Redesigning a nanobody against FeoA

The target is FeoA, a bacterial iron transport protein: MSENHSVDEATLSLDELPCNVKAVIAHVRGEGALQQKFLDMGFIPGVEIEKVRSAPLLDPIQVQVLGYYVSMRRQEAKMLEVRRVAP

The starting nanobody is: QVQLVESGGGLVQAGGTLKLSCAASGSLSSMNLVAWYRQAPGKQRELVASITRLDVPYYADSVKGRFTISKDNAENTLYLRMNSLKPEDTAVYYCKALRVRNGRELTYWGQGTQVTVSS

Backbone model:
Amino acid sequence: MSENHSVDEATLSLDELPCNVKAVIAHVRGEGALQQKFLDMGFIPGVEIEKVRSAPLLDPIQVQVLGYYVSMRRQEAKMLEVRRVAP
Amino acid sequence: QVQLVESGGGLVQAGGTLKLSCAASGSLSSMNLVAWYRQAPGKQRELVASITRLDVPYYADSVKGRFTISKDNAENTLYLRMNSLKPEDTAVYYCKALRVRNGRELTYWGQGTQVTVSS
């Protein structure tokens, strides 16, 4: 990795990430079909993501990953651990 | 359309090494994600390793430390070096490329190459 930013060491779930805040995938929880689905779509450790829908009660949420958009349920988003990228 | 052609599979004894290649007919550097998958008889296809356009690699736990993914953008070729092979690695290995344009994704698959690891 050539990234030199101080990454916030605190890990949070994607569900908890504020909208319009960039983060990096730290870990994909689980061992089942949902984990495999996320890995297939590019939710892998080290990849940058951003939650792009801002309404606090909106479910599903929309996430930008690898330049495209993915909608997921908030419960699914809890499986994705992320670290914020400093602005 | 991008075509992906895998090669380098074959029969190898346990503990051995193989290097798989995936030749792309288009620019590999324009792909947002390139990956190796495998499918053993009677099992679902599974992700083995991937690498992003920014060279961020991922490895499945079952191959971590034994397999290395790499790409050569000048040769438009994706590689998988497989060391310390086990009978459990026996499968057809597939190359996948994902390209994103205008917020839309396109996925390309190769036809696969057989890897057989004998005990």
């Amino acid at each position: 990795m050539s990234e030199n930013h101080s990454v916030d060491e605190a890990t949070l779930s994607l569900d908890e990430l504020p909208c319009n805040v960039k983060a990096v995938i730290a870990h994909v929880r689980g061992e089942g079909a949902l984990q495999q689905k996320f890995l297939d779509m590019g939710f892998i450790p080290g990849v940058e993501i951003e939650k792009v829908r801002s309404a606090p009660l909106l479910d599903p949420i929309q996430v930008q990953v690898l330049g495209y958009y993915v909608s997921m349920r908030r419960q699914e988003a809890k499986m994705l651990e992320v670290r914020r990228v400093a602005p | 359309q991008v075509q992906l052609v895998e090669s380098g599979g074959g029969l190898v004894q346990a503990g051995g090494t193989l290097k798989l290649s995936c030749a792309a007919s288009g620019s590999l550097s324009s792909m947002n994600l390139v990956a190796w998958y495998r499918q053993a008889p009677g099992k679902q296809r599974e992700l083995v390793a991937s690498i992003t356009r920014l060279d961020v690699p991922y490895y499945a736990d079952s191959v971590k430390g034994r397999f290395t993914i790499s790409k050569d953008n000048a040769e438009n070729t994706l590689y998988l070096r497989m060391n310390s092979l086990k009978p459990e690695d026996t499968a057809v290995y597939y190359c996948k490329a994902l390209r994103v344009r205008n917020g839309r994704e396109l996925t390309y698959w190769g036809q696969g190459t057989q890897v057989t690891v004998s005990s």

Residues are numbered sequentially along each chain, without an antibody numbering scheme. All structures and binding outcomes here are computed, and none has been tested by experiment.

The site on FeoA comprises helical Leu39, Asp40 and Met41, a neighboring stretch including Gly42, Ile44, Pro45, Gly46 and Val47, and a hairpin carrying Gln64 and Leu66 through Tyr69. In the nanobody's CDR1, Asn32 hydrogen-bonds to the target's Leu66 backbone, and Leu33 rests against Leu66. Framework Tyr37 hydrogen-bonds to target Asp40, as does CDR3 Lys96, which meets its backbone. In CDR2, Val56 lies against target Gly46, and Tyr58 covers Ile44 and Pro45. In CDR3, Val100 meets target Gly67 and Tyr68, and Glu105 also leans on Tyr68.

Each candidate is compared with the parent sequence, the best design so far. Mutations always refer to the nanobody.

The first candidate carries Thr52→Ser in CDR2 and Glu105→Gln in CDR3. Predicted affinity is much lower. Serine removes a methyl group near target Val47 and Leu66, and glutamine removes a charge beside Tyr68. No reliable complex emerges, and the original contacts do not explain why such mild changes cost so much.

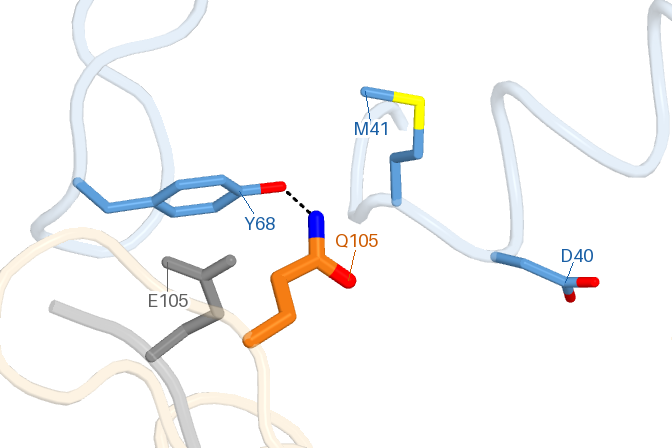
Glu105→Gln beside target Asp40, Met41 and Tyr68, with the old side chain gray, the new one orange and target residues blue. Dashes in these pictures mark polar contacts in a single prediction; the description keeps to bonds found in a majority of the models.

With Thr52→Arg, Tyr58→Phe and Gly103→Leu, computed binding drops sharply. Arginine brings a long, charged chain near target Val47 and Leu66, phenylalanine drops the hydroxyl from the ring over Ile44, and leucine adds bulk near the hairpin. The binding position becomes uncertain, so the new contacts are unknown.

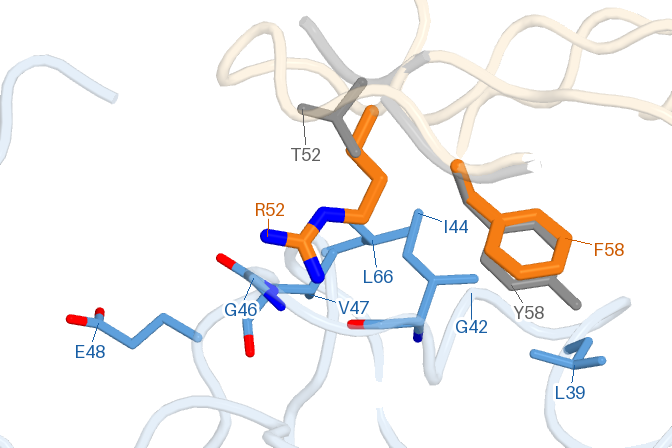
Thr52→Arg and Tyr58→Phe overlaid on the parent's pose, near target Ile44, Val47 and Leu66.

Leu33→Ile, Tyr58→Asn and Glu105→Tyr make a candidate that is far less likely to bind, by the model. All three original residues lay against the target. Isoleucine shifts the branch point beside Leu66, asparagine removes the ring over Ile44 and Pro45, and tyrosine adds one near Tyr68. No dependable arrangement results.

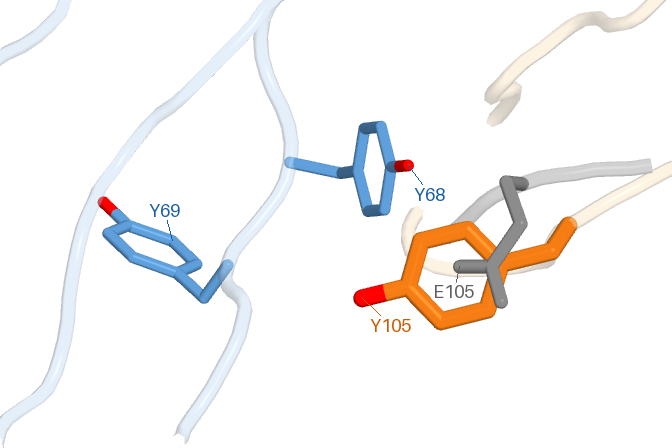
Glu105→Tyr overlaid on the parent's pose, near target Tyr68 and Tyr69.

Combining Ser50→Asn, Tyr58→Leu and Val100→His is predicted to diminish binding greatly. Ser50, in CDR2, only grazed target Ile44, whereas Tyr58 and Val100 supplied close hydrophobic contact. Leucine lacks tyrosine's flat face, and histidine is larger and more polar than valine. Either may matter, but the complex is too uncertain to tell.

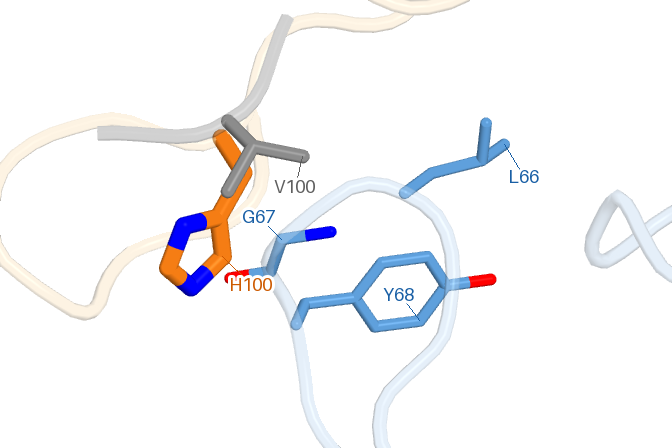
Val100→His overlaid on the parent's pose, near target Leu66, Gly67 and Tyr68.

Next come Asn32→Thr, Pro57→Asn and Tyr58→Asn, and predicted affinity falls steeply. The mutations replace the hydrogen-bond partner of target Leu66, loosen the CDR2 backbone near Pro45 and remove the ring covering Ile44. The model cannot place this nanobody with confidence.

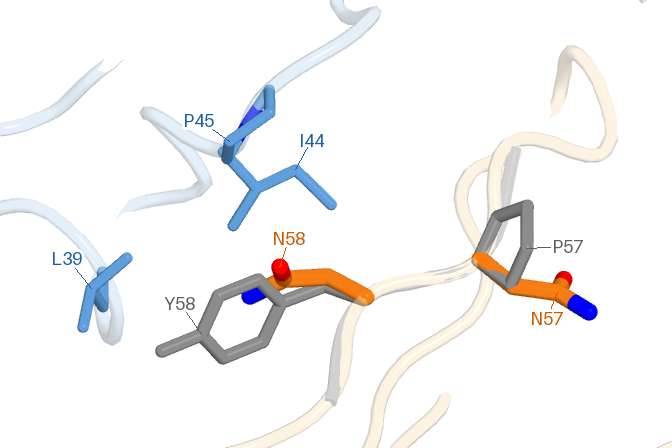
Pro57→Asn and Tyr58→Asn overlaid on the parent's pose, near target Leu39, Ile44 and Pro45.

Three CDR3 mutations follow: Gly103→His, Glu105→Arg and Leu106→Tyr. Computed binding goes up. Where glycine only brushed the hairpin, histidine lies against target Tyr69 and hydrogen-bonds to the Gly67 backbone. Arginine keeps the contact with Tyr68 and adds a hydrogen bond to it. Position 106 makes no lasting contact before or after. A fuller grip on the two tyrosines plausibly explains the gain, and this candidate becomes the parent sequence.

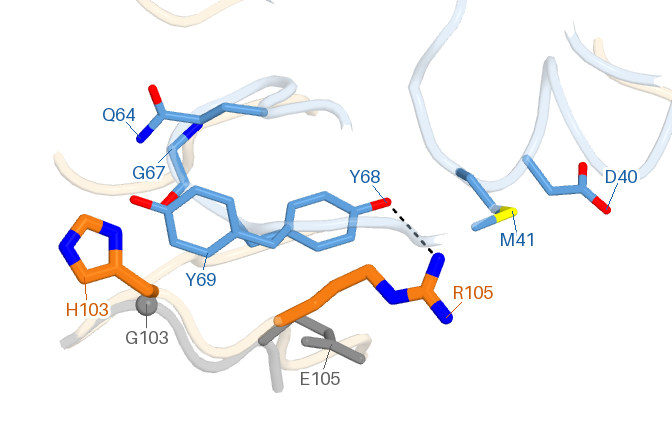
Gly103→His and Glu105→Arg with target Gly67, Tyr68 and Tyr69.

Ser50→Leu, His103→Leu and Arg104→Phe leave the nanobody much less likely to bind, by the model. Leucine at 103 has neither the ring that met target Tyr69 nor a side chain able to hydrogen-bond to Gly67. The other two positions only skimmed Ile44 and Tyr68. No credible complex shows what their replacements do.

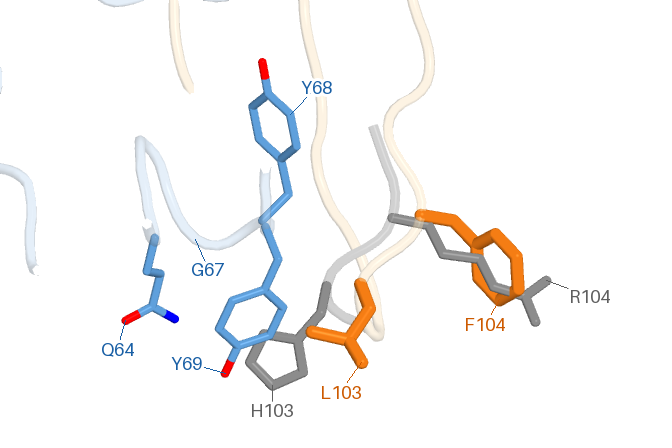
His103→Leu and Arg104→Phe overlaid on the parent's pose, near target Gly67, Tyr68 and Tyr69.

For Thr52→Asp, Val100→Ala and Arg105→His, predicted affinity is far lower. Aspartate places a charge near hydrophobic target Val47, while alanine and histidine shorten two side chains that reached Tyr68. These are plausible costs, although the binding position is unresolved.

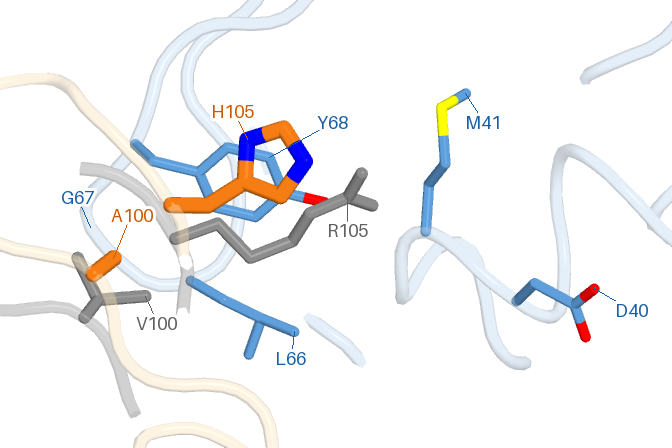
Val100→Ala and Arg105→His near target Met41, Gly67 and Tyr68.

Leu33→Phe, Ser50→Gly and Arg105→Thr also send computed binding far down. In the parent sequence Leu33 fits against target Ile44 and Leu66, where a rigid ring may be awkward. Glycine removes a slight touch on Ile44, and threonine is probably too short to bond with Tyr68. Again, no reliable complex forms in the model.

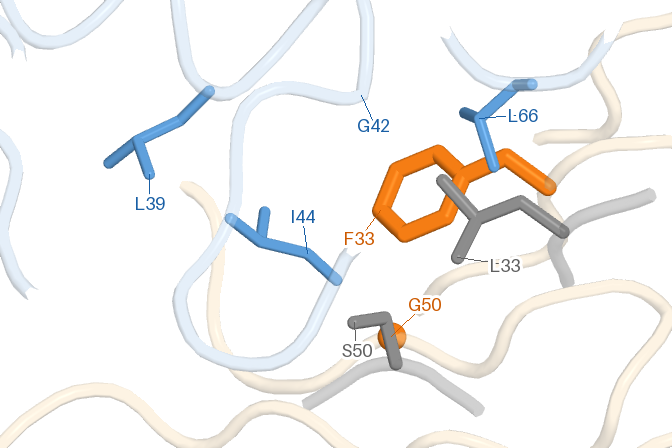
Leu33→Phe and Ser50→Gly near target Leu39, Gly42, Ile44 and Leu66.

The pair Asn32→Ala and Lys96→Arg is predicted to boost binding. Alanine gives up the hydrogen bond to target Leu66 and now scarcely reaches it, so that bond is evidently dispensable here. Arginine bonds to the Asp40 backbone as lysine did. Its broader charged group may suit that spot, but the contacts do not explain the gain. Both mutations enter the parent sequence.

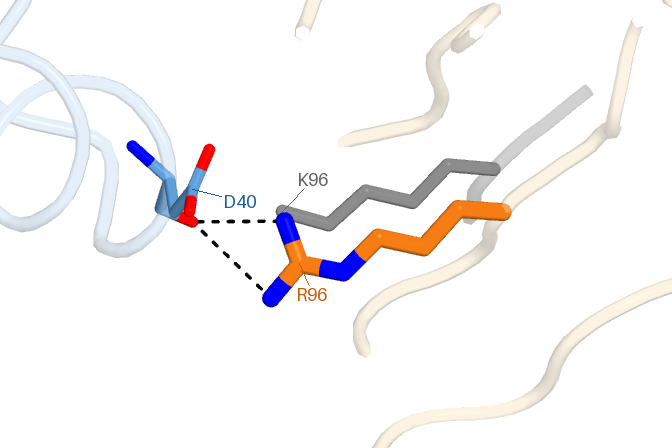
Lys96→Arg beside target Asp40.

With Ala32→Val, Tyr58→Asn and Arg105→Lys, predicted affinity is lower. Valine gains contact with target Leu66, and Leu33 settles against Ile44. However, asparagine retains Ile44 and Pro45 without reaching Leu39 as the parent's tyrosine does, and lysine touches Tyr68 without hydrogen-bonding to it. The losses appear to outweigh the gains.

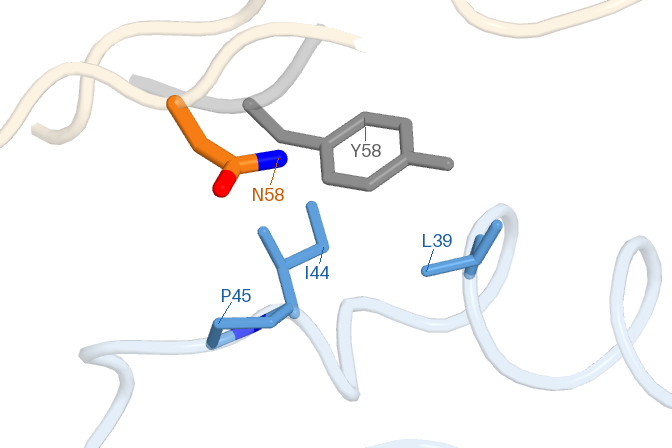
Tyr58→Asn near target Leu39, Ile44 and Pro45.

A candidate bearing Leu33→Val, Tyr58→Lys and Val100→Ile is far less likely to bind, by the model. The side chain at target Leu66 shrinks, the one at Gly67 and Tyr68 grows, and a charge replaces the ring over Leu39, Ile44 and Pro45. That charge seems poorly matched, though no trustworthy structure confirms it.

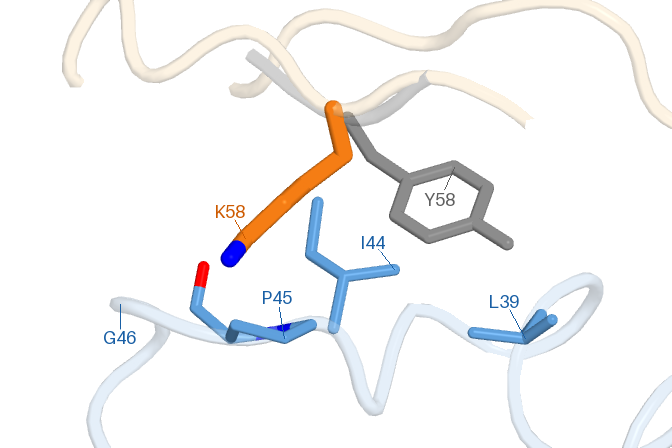
Tyr58→Lys overlaid on the parent's pose, near target Leu39, Ile44 and Pro45.

Ser50→Met, Pro57→Ile and His103→Phe raise predicted affinity. Methionine presses against target Ile44, which serine only grazed, and isoleucine adds a light touch there. Phenylalanine keeps the Tyr69 contact but forfeits the bond to Gly67. Elsewhere, nanobody Val56 gains Ile44 and Val47, and Leu98 in CDR3 gains Tyr68. Broader hydrophobic burial is a likely explanation. All three mutations join the parent sequence, in which Thr52 now rests on Leu66 and Arg105 meets Tyr68 without a hydrogen bond.

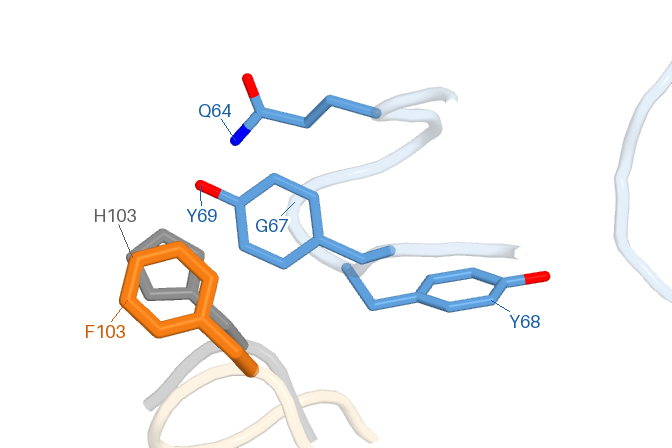
His103→Phe near target Gln64, Gly67, Tyr68 and Tyr69.

Under Leu33→Thr, Thr52→Val and Arg105→Leu, computed binding goes down a long way. Position 33 remains only lightly engaged, and valine adds target Ile44 to its Leu66 contact. Leucine at 105 meets Met41 instead of Tyr68. Nanobody Arg96 moves against Asp40, but Leu98 loses Tyr68 and Val100 loses Gly67, suggesting that CDR3 has loosened its hold on the hairpin.

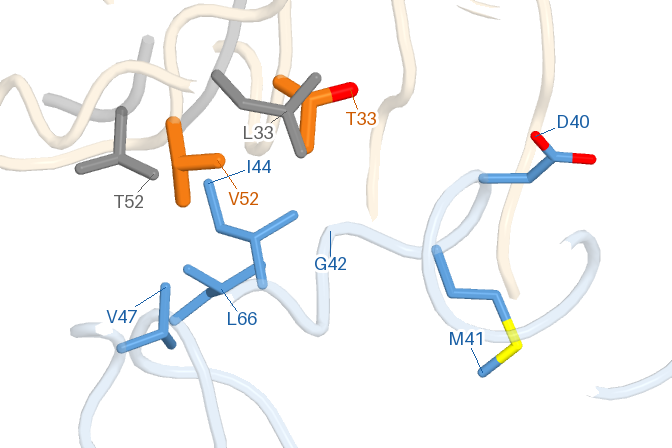
Thr52→Val and Leu33→Thr near target Met41, Gly42, Ile44 and Leu66.

Tyr58→Phe, Leu98→Lys and Phe103→Val are predicted to diminish binding. Phenylalanine preserves the contacts with target Leu39 and Ile44, and lysine still lies along Tyr68. Valine at 103, however, no longer reaches Tyr69, and nanobody Val100 slips from Gly67. Reduced coverage of the hairpin is the most visible cost.

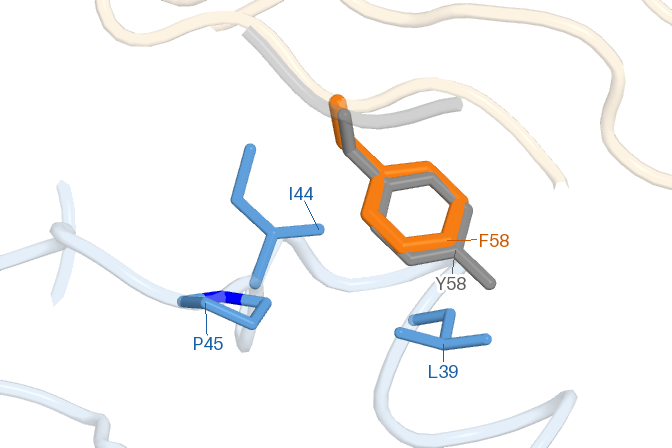
Tyr58→Phe near target Leu39, Ile44 and Pro45.

Leu33→Ala, Tyr58→Gly and Val100→Trp give a much lower predicted affinity. Alanine trims a lightly engaged residue, glycine uncovers target Leu39 and Ile44, and tryptophan may crowd Gly67 and Tyr68. The model settles on no clear binding position.

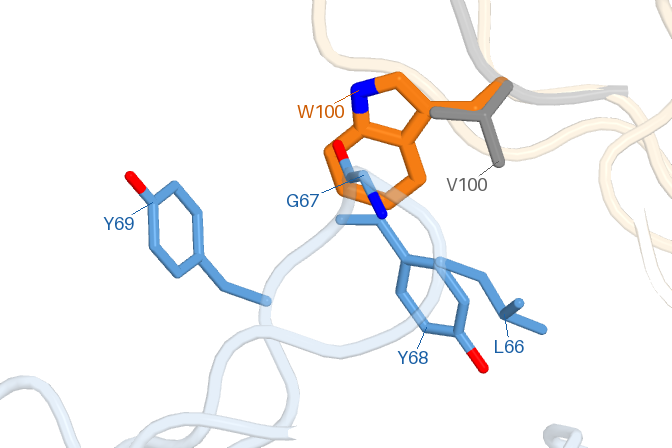
Val100→Trp overlaid on the parent's pose, near target Leu66, Gly67, Tyr68 and Tyr69.

After Leu33→Ile, Thr52→Phe and Leu98→Gly, the nanobody is much less likely to bind, by the model. Two side chains near target Leu66 change shape, one becoming far bulkier, and glycine removes a side chain from Tyr68. Without a dependable complex, these effects cannot be separated.

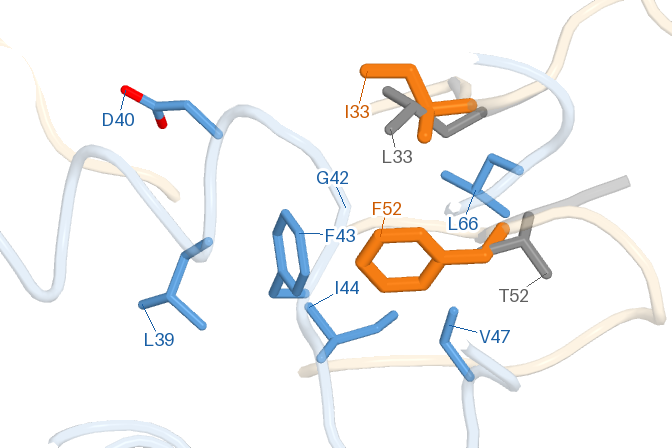
Thr52→Phe and Leu33→Ile overlaid on the parent's pose, near target Ile44, Val47 and Leu66.

Thr52→Asn, Arg96→Tyr and Phe103→Tyr lower computed binding greatly. Yet each keeps its target partner: Leu66, the Asp40 backbone and Tyr69, respectively. Nanobody Val56 does lose Ile44 and Val47, and the positive charge near Asp40 disappears. These changes may contribute, but the contacts only partly explain so large a drop.

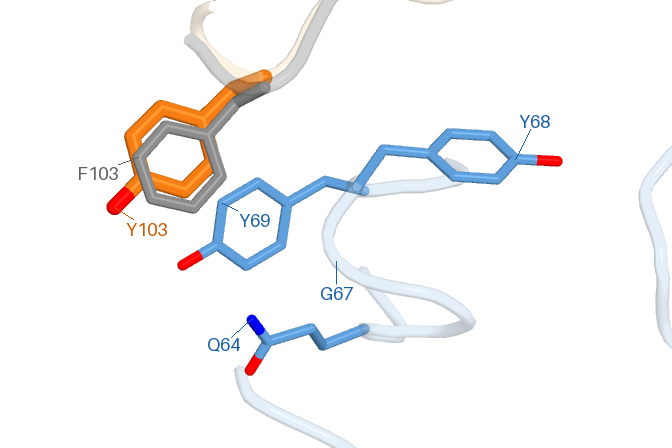
Phe103→Tyr near target Gln64, Gly67, Tyr68 and Tyr69.

With Thr52→Phe, Arg96→Phe and Leu98→Asp, predicted affinity is far lower. A large ring replaces the threonine at target Leu66, the side chain bonding to Asp40 becomes nonpolar, and an acid replaces the leucine on Tyr68. No convincing complex is obtained.

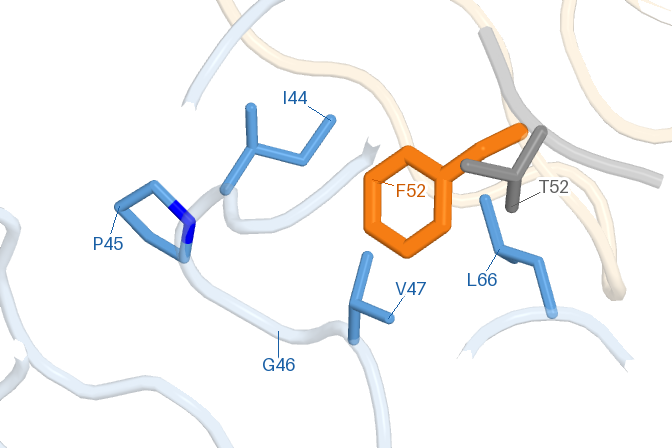
Thr52→Phe near target Ile44, Val47 and Leu66.

The best design is therefore the last parent sequence, carrying Asn32→Ala, Ser50→Met, Pro57→Ile, Lys96→Arg, Gly103→Phe, Glu105→Arg and Leu106→Tyr. Its interface is modelled with confidence, and its predicted affinity is much higher than at the start: QVQLVESGGGLVQAGGTLKLSCAASGSLSSMALVAWYRQAPGKQRELVAMITRLDVIYYADSVKGRFTISKDNAENTLYLRMNSLKPEDTAVYYCRALRVRNFRRYTYWGQGTQVTVSS

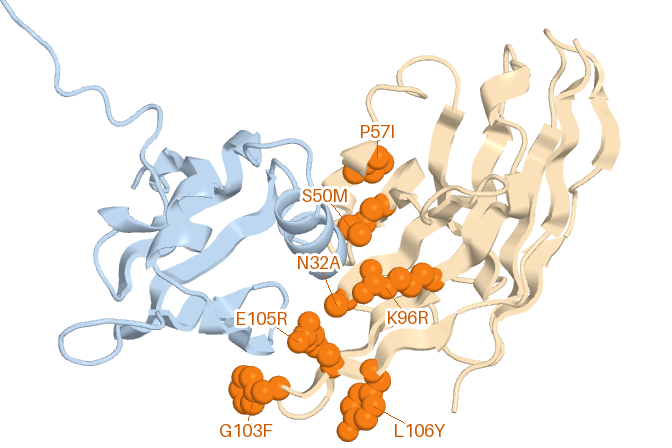
The final complex, with FeoA pale blue, the nanobody pale orange and side chains that differ from the start as orange spheres.

The predictions favor a binder that covers two largely hydrophobic patches and holds target Asp40 with hydrogen bonds. On the patch spanning Leu39, Ile44 and Val47, they favor the nanobody's Met50, Val56 and aromatic Tyr58. On the hairpin, they favor compact Thr52 at Leu66, Val100 at Gly67 and Tyr68, Leu98 and long Arg105 along Tyr68, and a ring such as Phe103 against Tyr69. Asp40 is met by Tyr37, which was never varied, and by positively charged Arg96.

The models disfavor shortening the side chains around the two target tyrosines, removing the ring at 58 and losing the charge at 96. Every candidate that replaces Leu33, Thr52 or Val100 has much lower predicted affinity, even when the replacement is conservative. Because mutations always come in groups, these preferences are inferences from combinations, and no single mutation's effect is established.